Side-chain substitutions in a minibinder against a Sulfurimonas NifB/NifX family protein

The starting design is an 87-residue minibinder that lays its third strand and second helix against a NifB/NifX family molybdenum-iron cluster-binding protein from Sulfurimonas. The target sequence may represent a single domain of that protein. All structures and outcomes here are computed rather than measured, so every statement about binding is a prediction drawn from a modeled interface.

Target sequence: MLAIPLDKQESSTISELYGKAPFFGILDTTCGDLVVIKNEAEGEGPKSAGFLKENGATSTIFYHMGEGVYKSFAKNEMSVYSVEHTKMSIDEILKGFLNKKLQIVNKSNYKDKLDPGGDGSTCRCGCENA

Starting design: QDALERIVARARRRLAGRPDIRLAYRPRRRGGRNYLEVDIVKRKDGRDRPYRLRVPYQLRSDGRLSRAELRRIARALRRFIAIALRQ

Backbone model:
Amino acid sequence: MLAIPLDKQESSTISELYGKAPFFGILDTTCGDLVVIKNEAEGEGPKSAGFLKENGATSTIFYHMGEGVYKSFAKNEMSVYSVEHTKMSIDEILKGFLNKKLQIVNKSNYKDKLDPGGDGSTCRCGCENA
Amino acid sequence: QDALERIVARARRRLAGRPDIRLAYRPRRRGGRNYLEVDIVKRKDGRDRPYRLRVPYQLRSDGRLSRAELRRIARALRRFIAIALRQ
Repeated sequence: MLAIPLDKQESSTISELYGKAPFFGILDTTCGDLVVIKNEAEGEGPKSAGFLKENGATSTIFYHMGEGVYKSFAKNEMSVYSVEHTKMSIDEILKGFLNKKLQIVNKSNYKDKLDPGGDGSTCRCGCENA
Repeated sequence: QDALERIVARARRRLAGRPDIRLAYRPRRRGGRNYLEVDIVKRKDGRDRPYRLRVPYQLRSDGRLSRAELRRIARALRRFIAIALRQ
């Protein structure tokens, strides 16, 4: 089960938000079924992993994610993937997942994939490709 | 379609003891694909909590759902109801 942040219940593309996304789609990657639920951890990003795990997710995908949120997923032994491009559709995400094209985030690469912490640090990631 | 209506009617019977839960469904077509959309709205603490299931399905060349597709949709709906009842 792959958790996808959504801007609206009817969305067909991944949200640019993660912790503040109002909904999650819980995608069954074996059949393409999607259950859209309200994000009960909205605004409390580090609680997202526990919330999504209780709803049957074993993995998630993000466009933007903070380091604290990622660490909560790692602690819960959930896989974290990053999108391949902006505005990926749910159908594209499913195909990418099944074809093993989605980039996994791990201890060796997470600083290159995640948003900076924002605690007075200057953003150094280029935004031209995102 | 009559087969989808029967699946949903069975699901509604699981909810017969729950007047706080409403269920609606409709077939949808999006991006050239067919979906069954099922909405559950659960009233909790004076507020409505919305849940939505989207199930992609394929029709046979004669426009009907196969038995395998019907079983798959029924399982998806059963699971969806369990998720909504747990919340």

The binder's third strand pairs with a target strand, with backbone hydrogen bonds from R52 to target V36 and from R54 to target L34. Along it, binder Y51, R52, V55 and P56 rest against target I37, Q9, D33 and G32, respectively, while R54 lies against L34 and hydrogen-bonds to the backbone of target S11. From the second helix, F80 and I83 cover target V35. Binder R33, R49, R72 and R79 form salt bridges with target D91, E40, D33 and D28, in that order, and the terminal Q87 hydrogen-bonds to target N55. Each step alters the current lead, meaning the best design so far, and is judged against it.

The first step combines R52→T in the third strand with F80→M in the second helix. Their predicted effect on binding is strongly detrimental. The variant cannot be placed reliably on the target, so its contacts are unknown. Threonine shortens the side chain that lay against target Q9, and methionine replaces a rigid ring over target V35 with a flexible chain. Either could contribute, and neither is kept.

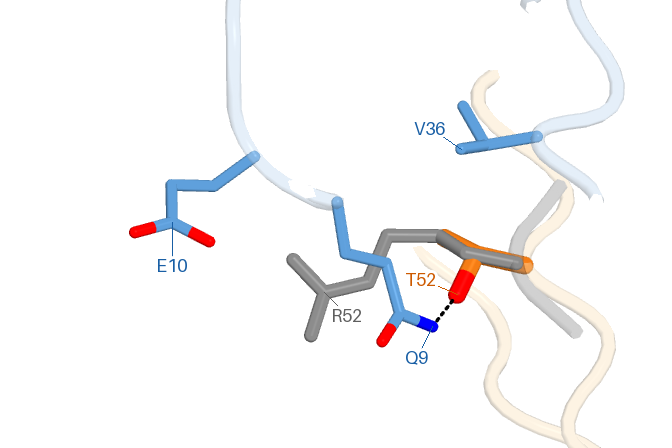
R52→T near target Q9, E10 and V36, with the old side chain in gray, the new one in orange and target residues in blue. Only one of the repeated predictions is pictured each time, with dashes for its possible hydrogen bonds; the description keeps to bonds found in a majority of the models.

The next step is P56→Y, after which predicted binding is greatly reduced. Proline sits at the end of the paired strand against target G32, and with tyrosine no dependable binding arrangement emerges. Glycine lets a partner approach the backbone closely, so a large aromatic group may not fit where the compact proline ring does. Proline stays.

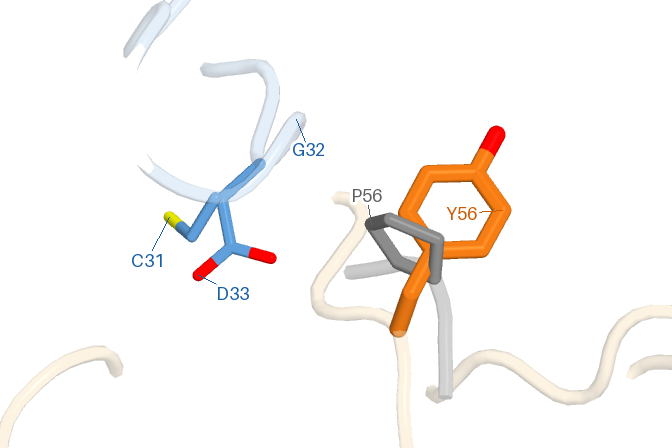
P56→Y beside target C31, G32 and D33.

With R79→F in the second helix, the binder is expected to bind far less avidly than the current lead. The salt bridge to target D28 disappears, and phenylalanine settles against target M1 instead. This nonpolar contact appears to be poor compensation for leaving a carboxylate without its partner, and arginine is retained.

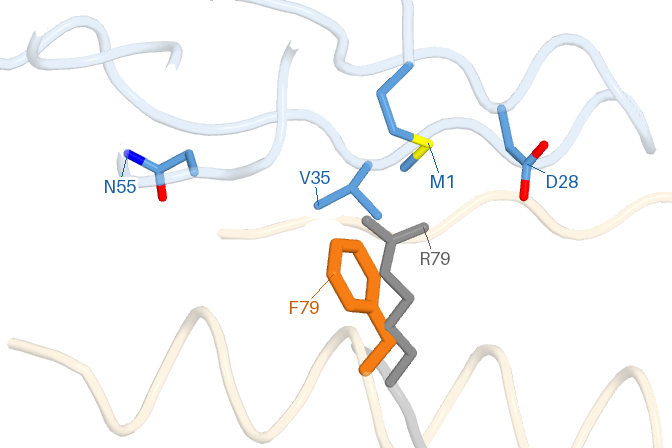
R79→F with target M1, D28, V35 and N55.

Given Q87→N at the binder's C-terminus, predicted binding rises. Asparagine keeps the amide on a side chain one methylene shorter. In this model it gives up glutamine's hydrogen bond to target N55 and forms no persistent contact in its place, so the contacts do not explain the gain. The variant becomes the current lead.

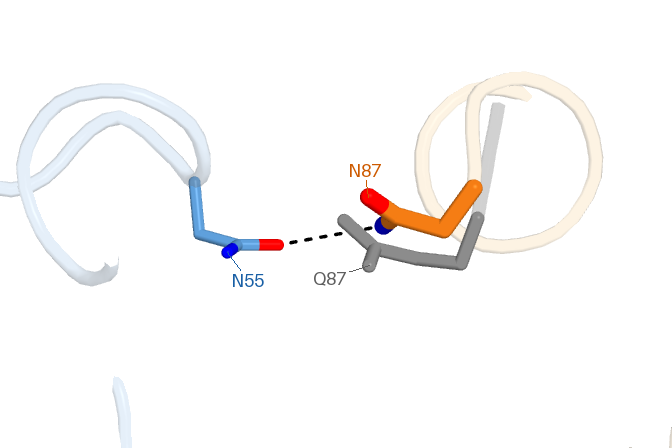
Q87→N near target N55.

The following step pairs R33→F in the second strand with R49→K in the third, and the modeled complex suggests that they tighten binding. Phenylalanine loses the salt bridge to target D91 and finds no lasting partner, whereas lysine preserves the one to target E40. The neighboring binder P50 now lies against target K38. The gain cannot be assigned to either substitution, but the D91 bridge seems dispensable. Both are carried forward.

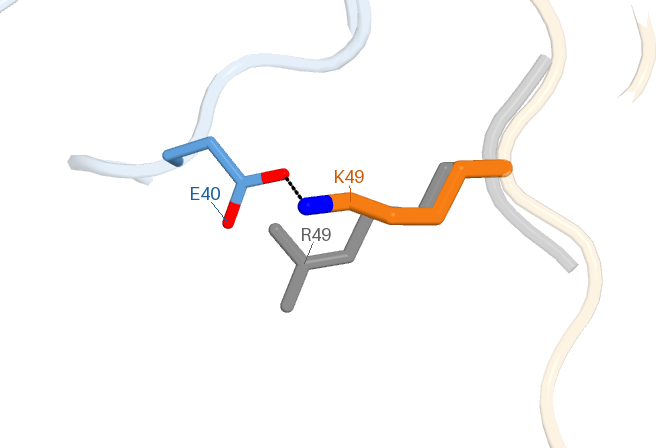
R49→K beside target E40.

Here Y51→K is examined, and computed binding is sharply diminished by it. The binder's tyrosine covered target I37, and the lysine variant has no credible placement on the target. A flexible, charged side chain is probably a poor substitute for a broad ring against this hydrophobic residue. The lead is unchanged.

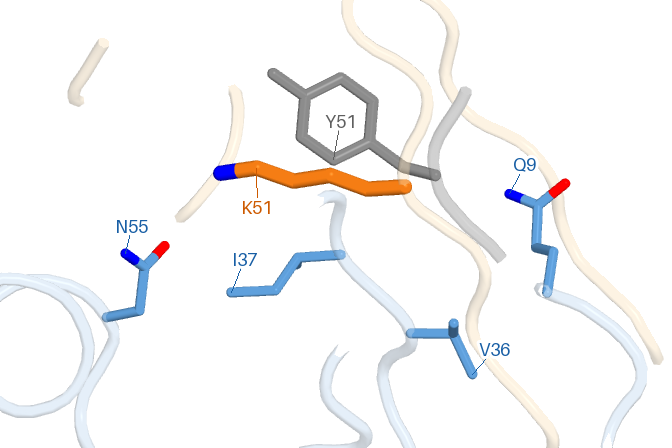
Y51→K with target Q9, V36, I37 and N55.

The predicted effect of Y51→L together with L53→Q, both in the third strand, is strongly detrimental. Again the model gives no trustworthy complex. Leucine keeps position 51 nonpolar but removes its ring, while glutamine introduces a polar group where L53 only grazed target L34 and V35. The loss could reflect poorer cover of target I37, disturbed packing within the binder, or both. The pair is set aside.

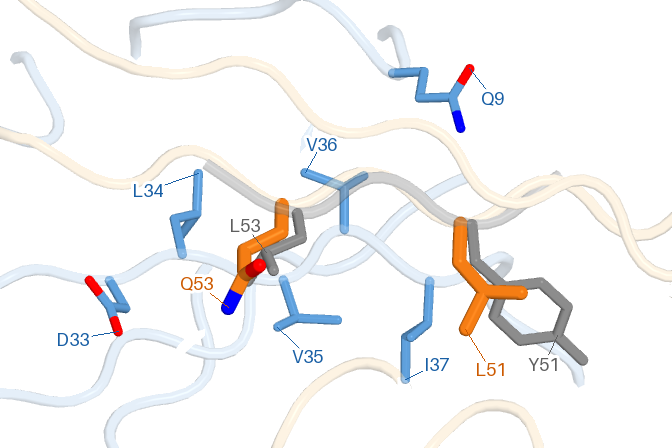
Y51→L and L53→Q with target Q9, D33, L34, V35, V36 and I37.

After A84→V, near the end of the second helix, predicted binding is improved. Neither alanine nor valine maintains contact with the target, so the interface offers no direct explanation. The larger side chain might help seat the helix against the rest of the binder, although this is conjecture. Valine joins the current lead.

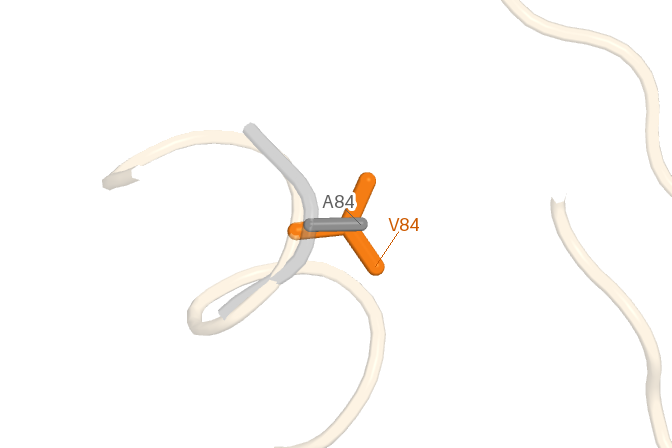
A84→V, with no target residue close enough to be drawn.

The binder with A76→P in the second helix is expected to bind less avidly than the current lead. Alanine only brushed target D33, and proline makes fuller contact with it. However, proline lacks the amide hydrogen needed for helical hydrogen bonding, and strain in the helix that carries R72, R79 and F80 plausibly outweighs the added contact. The substitution is not adopted.

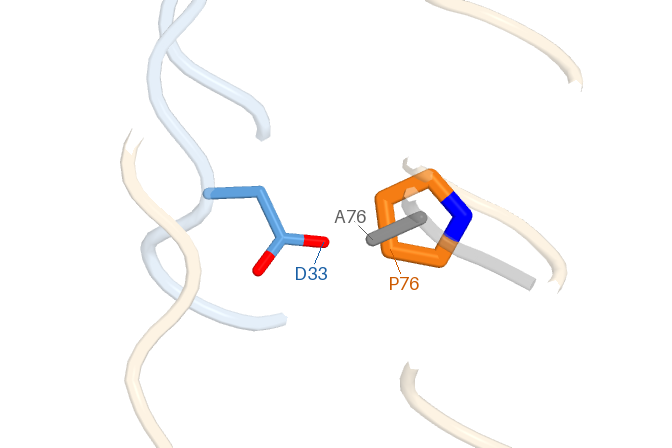
A76→P beside target D33.

When P56→I is combined with F80→H, predicted binding drops steeply. No reliable bound position is found. Isoleucine puts a branched side chain against target G32, and histidine brings a more polar ring to the hydrophobic target V35. Both are plausible liabilities, but their effects cannot be separated, and the lead keeps its proline and phenylalanine.

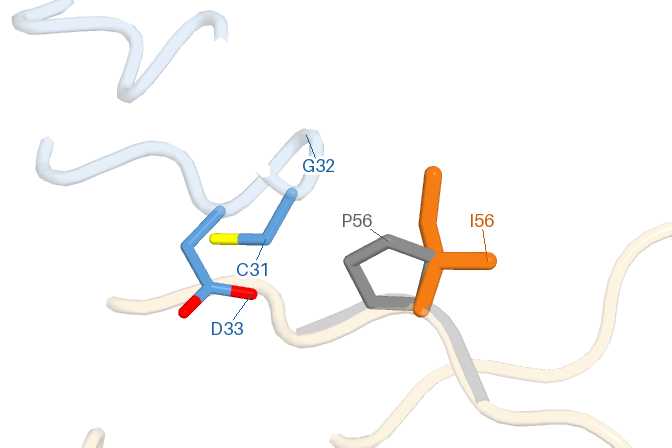
P56→I near target C31, G32 and D33, with the variant laid onto the earlier design's pose.

The modeled complex suggests that F80→L, made alone, leaves binding about the same. Leucine rests on target V35 as phenylalanine did. Aromaticity therefore seems unnecessary here, although the result does not show that any nonpolar residue would serve, since methionine appeared only in a pair predicted to bind much more weakly. With no clear gain, F80 remains.

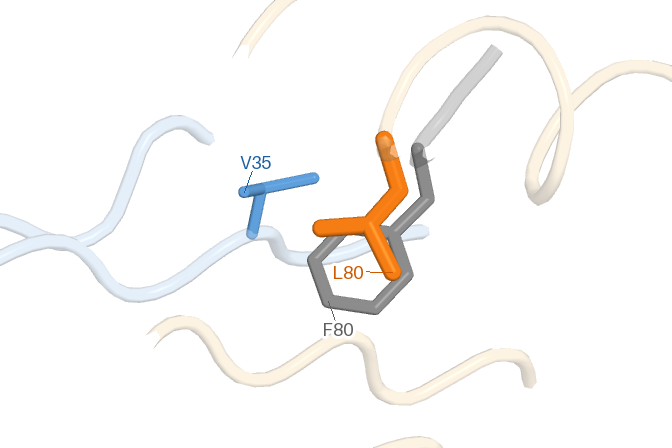
F80→L against target V35.

The next step examines D39→V in the second strand together with P56→L. Computed binding is greatly diminished by them. Binder D39 had only marginal contact with target Q9, P56 lay against target G32, and the variant has no well-defined place on the target. Tyrosine, isoleucine and leucine at position 56 have now all accompanied large predicted losses, which points to a need for proline's compactness or backbone constraint, though only tyrosine was tested alone. Neither substitution is retained.

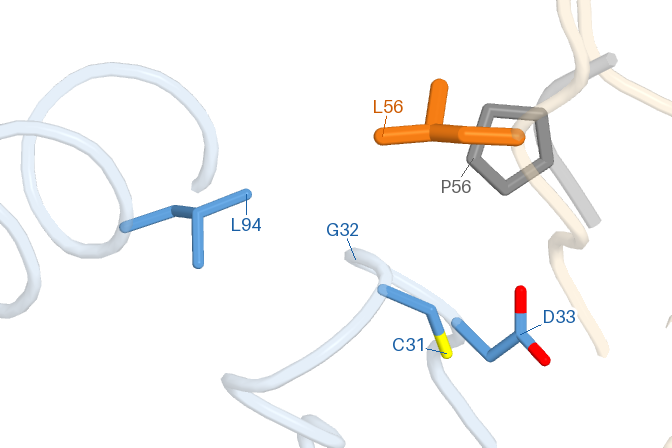
P56→L with target C31, G32, D33 and L94.

The effect of R52→G with A76→V is predicted to be strongly detrimental. Glycine keeps the backbone hydrogen bond to target V36 but has no side chain to lay against target Q9, while valine presses on target D33. The surrounding interface shifts. Binder D39 and the backbone of Y51 form hydrogen bonds to Q9, and P50 meets target F23. Meanwhile Y51 leaves target I37, I83 leaves target V35, and R79 loses its salt bridge to target D28. A more flexible strand or a crowded helix could cause this rearrangement, which apparently trades important contacts for lesser ones. The lead stands.

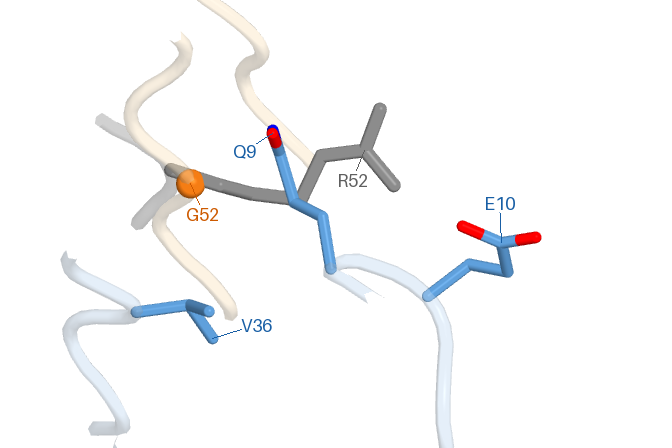
R52→G near target Q9, E10 and V36.

After Y51→F and A76→S are made together, predicted binding is improved. Binder F51 still covers target I37, suggesting that the tyrosine hydroxyl is expendable. Serine turns alanine's glancing contact with target D33 into a hydrogen bond, and a small hydroxyl suits a carboxylate better than the nonpolar groups of proline or valine do. That bond is an attractive explanation, but neither substitution was tested alone. Both enter the current lead.

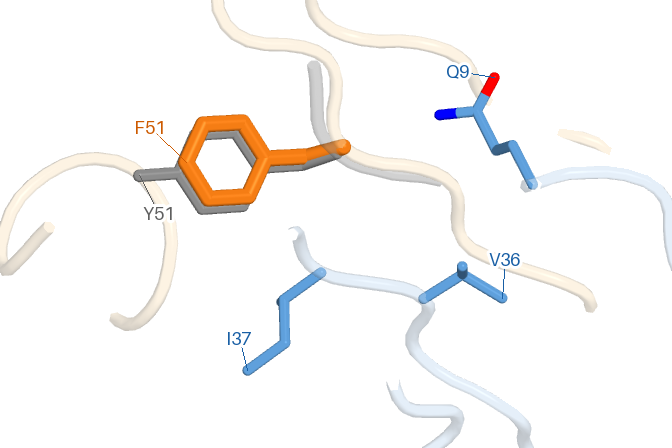
Y51→F with target Q9, V36 and I37.

With R52→S, the binder is expected to bind about as avidly as the current lead. Serine preserves both the contact with target Q9 and the backbone hydrogen bond to target V36. Binder P50 gains contact with Q9, while the side chain of R54 no longer lies against target L34. Arginine's length and charge thus seem inessential, so their removal alone is unlikely to explain the earlier losses in the threonine and glycine pairs. R52 is nevertheless kept, as serine offers no advantage.

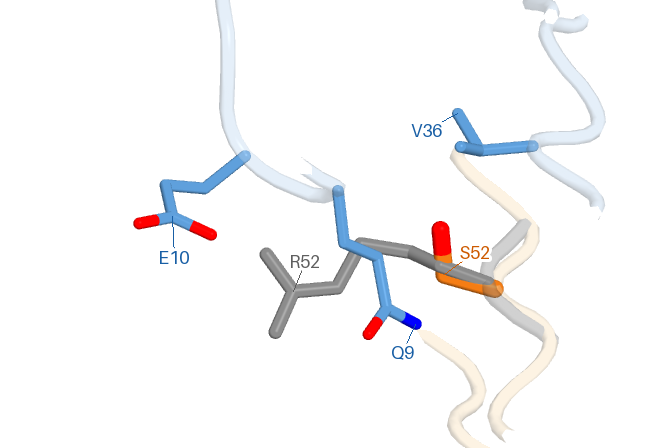
R52→S near target Q9, E10 and V36.

Given K49→I at the start of the third strand, predicted binding stays roughly level. Lysine both lay against target E40 and formed a salt bridge with it, whereas isoleucine scarcely reaches it. This peripheral charge pair probably contributes little, as is common for salt bridges exposed to water. Lysine remains in the lead.

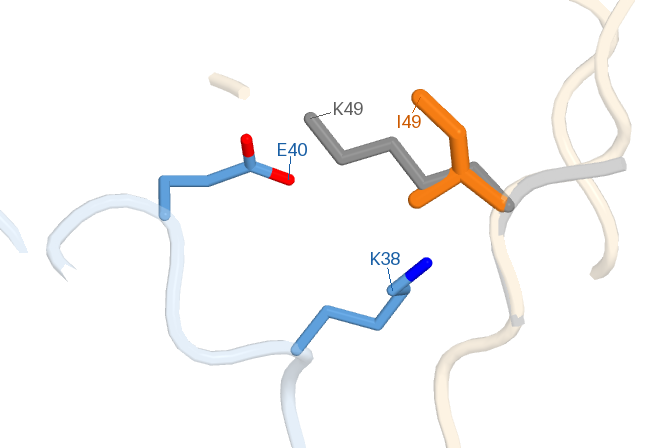
K49→I near target K38 and E40.

The best design overall is the lead obtained with Y51→F and A76→S, which also carries R33→F, R49→K, A84→V and Q87→N. It is predicted to bind far better than the starting design, and its interface is modeled with confidence.

Final design: QDALERIVARARRRLAGRPDIRLAYRPRRRGGFNYLEVDIVKRKDGRDKPFRLRVPYQLRSDGRLSRAELRRIARSLRRFIAIVLRN

The strand pairing survives in this complex, although binder R54 no longer hydrogen-bonds to target S11. Binder R79 now bridges to target D33 as well as D28, and R86 hydrogen-bonds to the backbone of target E54. Binder N87 reaches target N55, a hydrogen bond absent when asparagine was first introduced.

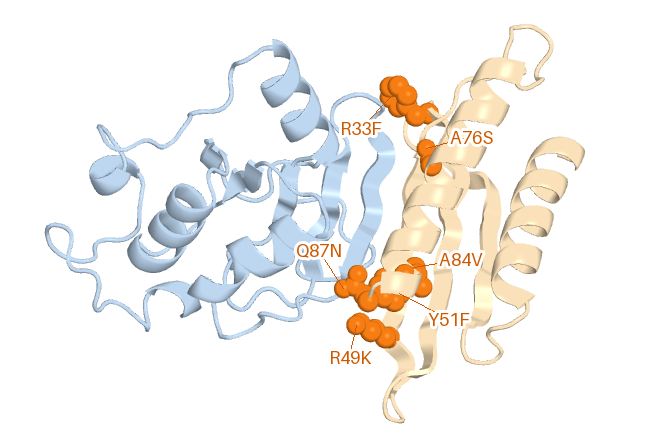
The whole final complex, with the target in pale blue, the binder in pale orange and side chains that differ from the start as orange spheres.

For this target, the predictions favor a binder strand that pairs through positions 52 and 54 with the backbone of target V36 and L34, with arginine or serine acceptable at 52. They favor an aromatic ring at binder position 51 over target I37, proline at 56 against target G32, and phenylalanine or leucine at 80, alongside I83, over target V35. The target's D28 and D33 appear best met by arginines at 72 and 79, with a small hydrogen-bond donor such as serine at 76. Valine at 84 and asparagine at 87 are also favored, for reasons the contacts leave open, while salt bridges to target E40 and D91 seem optional. The predictions argue against lysine at 51, bulky replacements at 56, proline in the helix at 76, and exchanging the charge at 79 for an aromatic ring.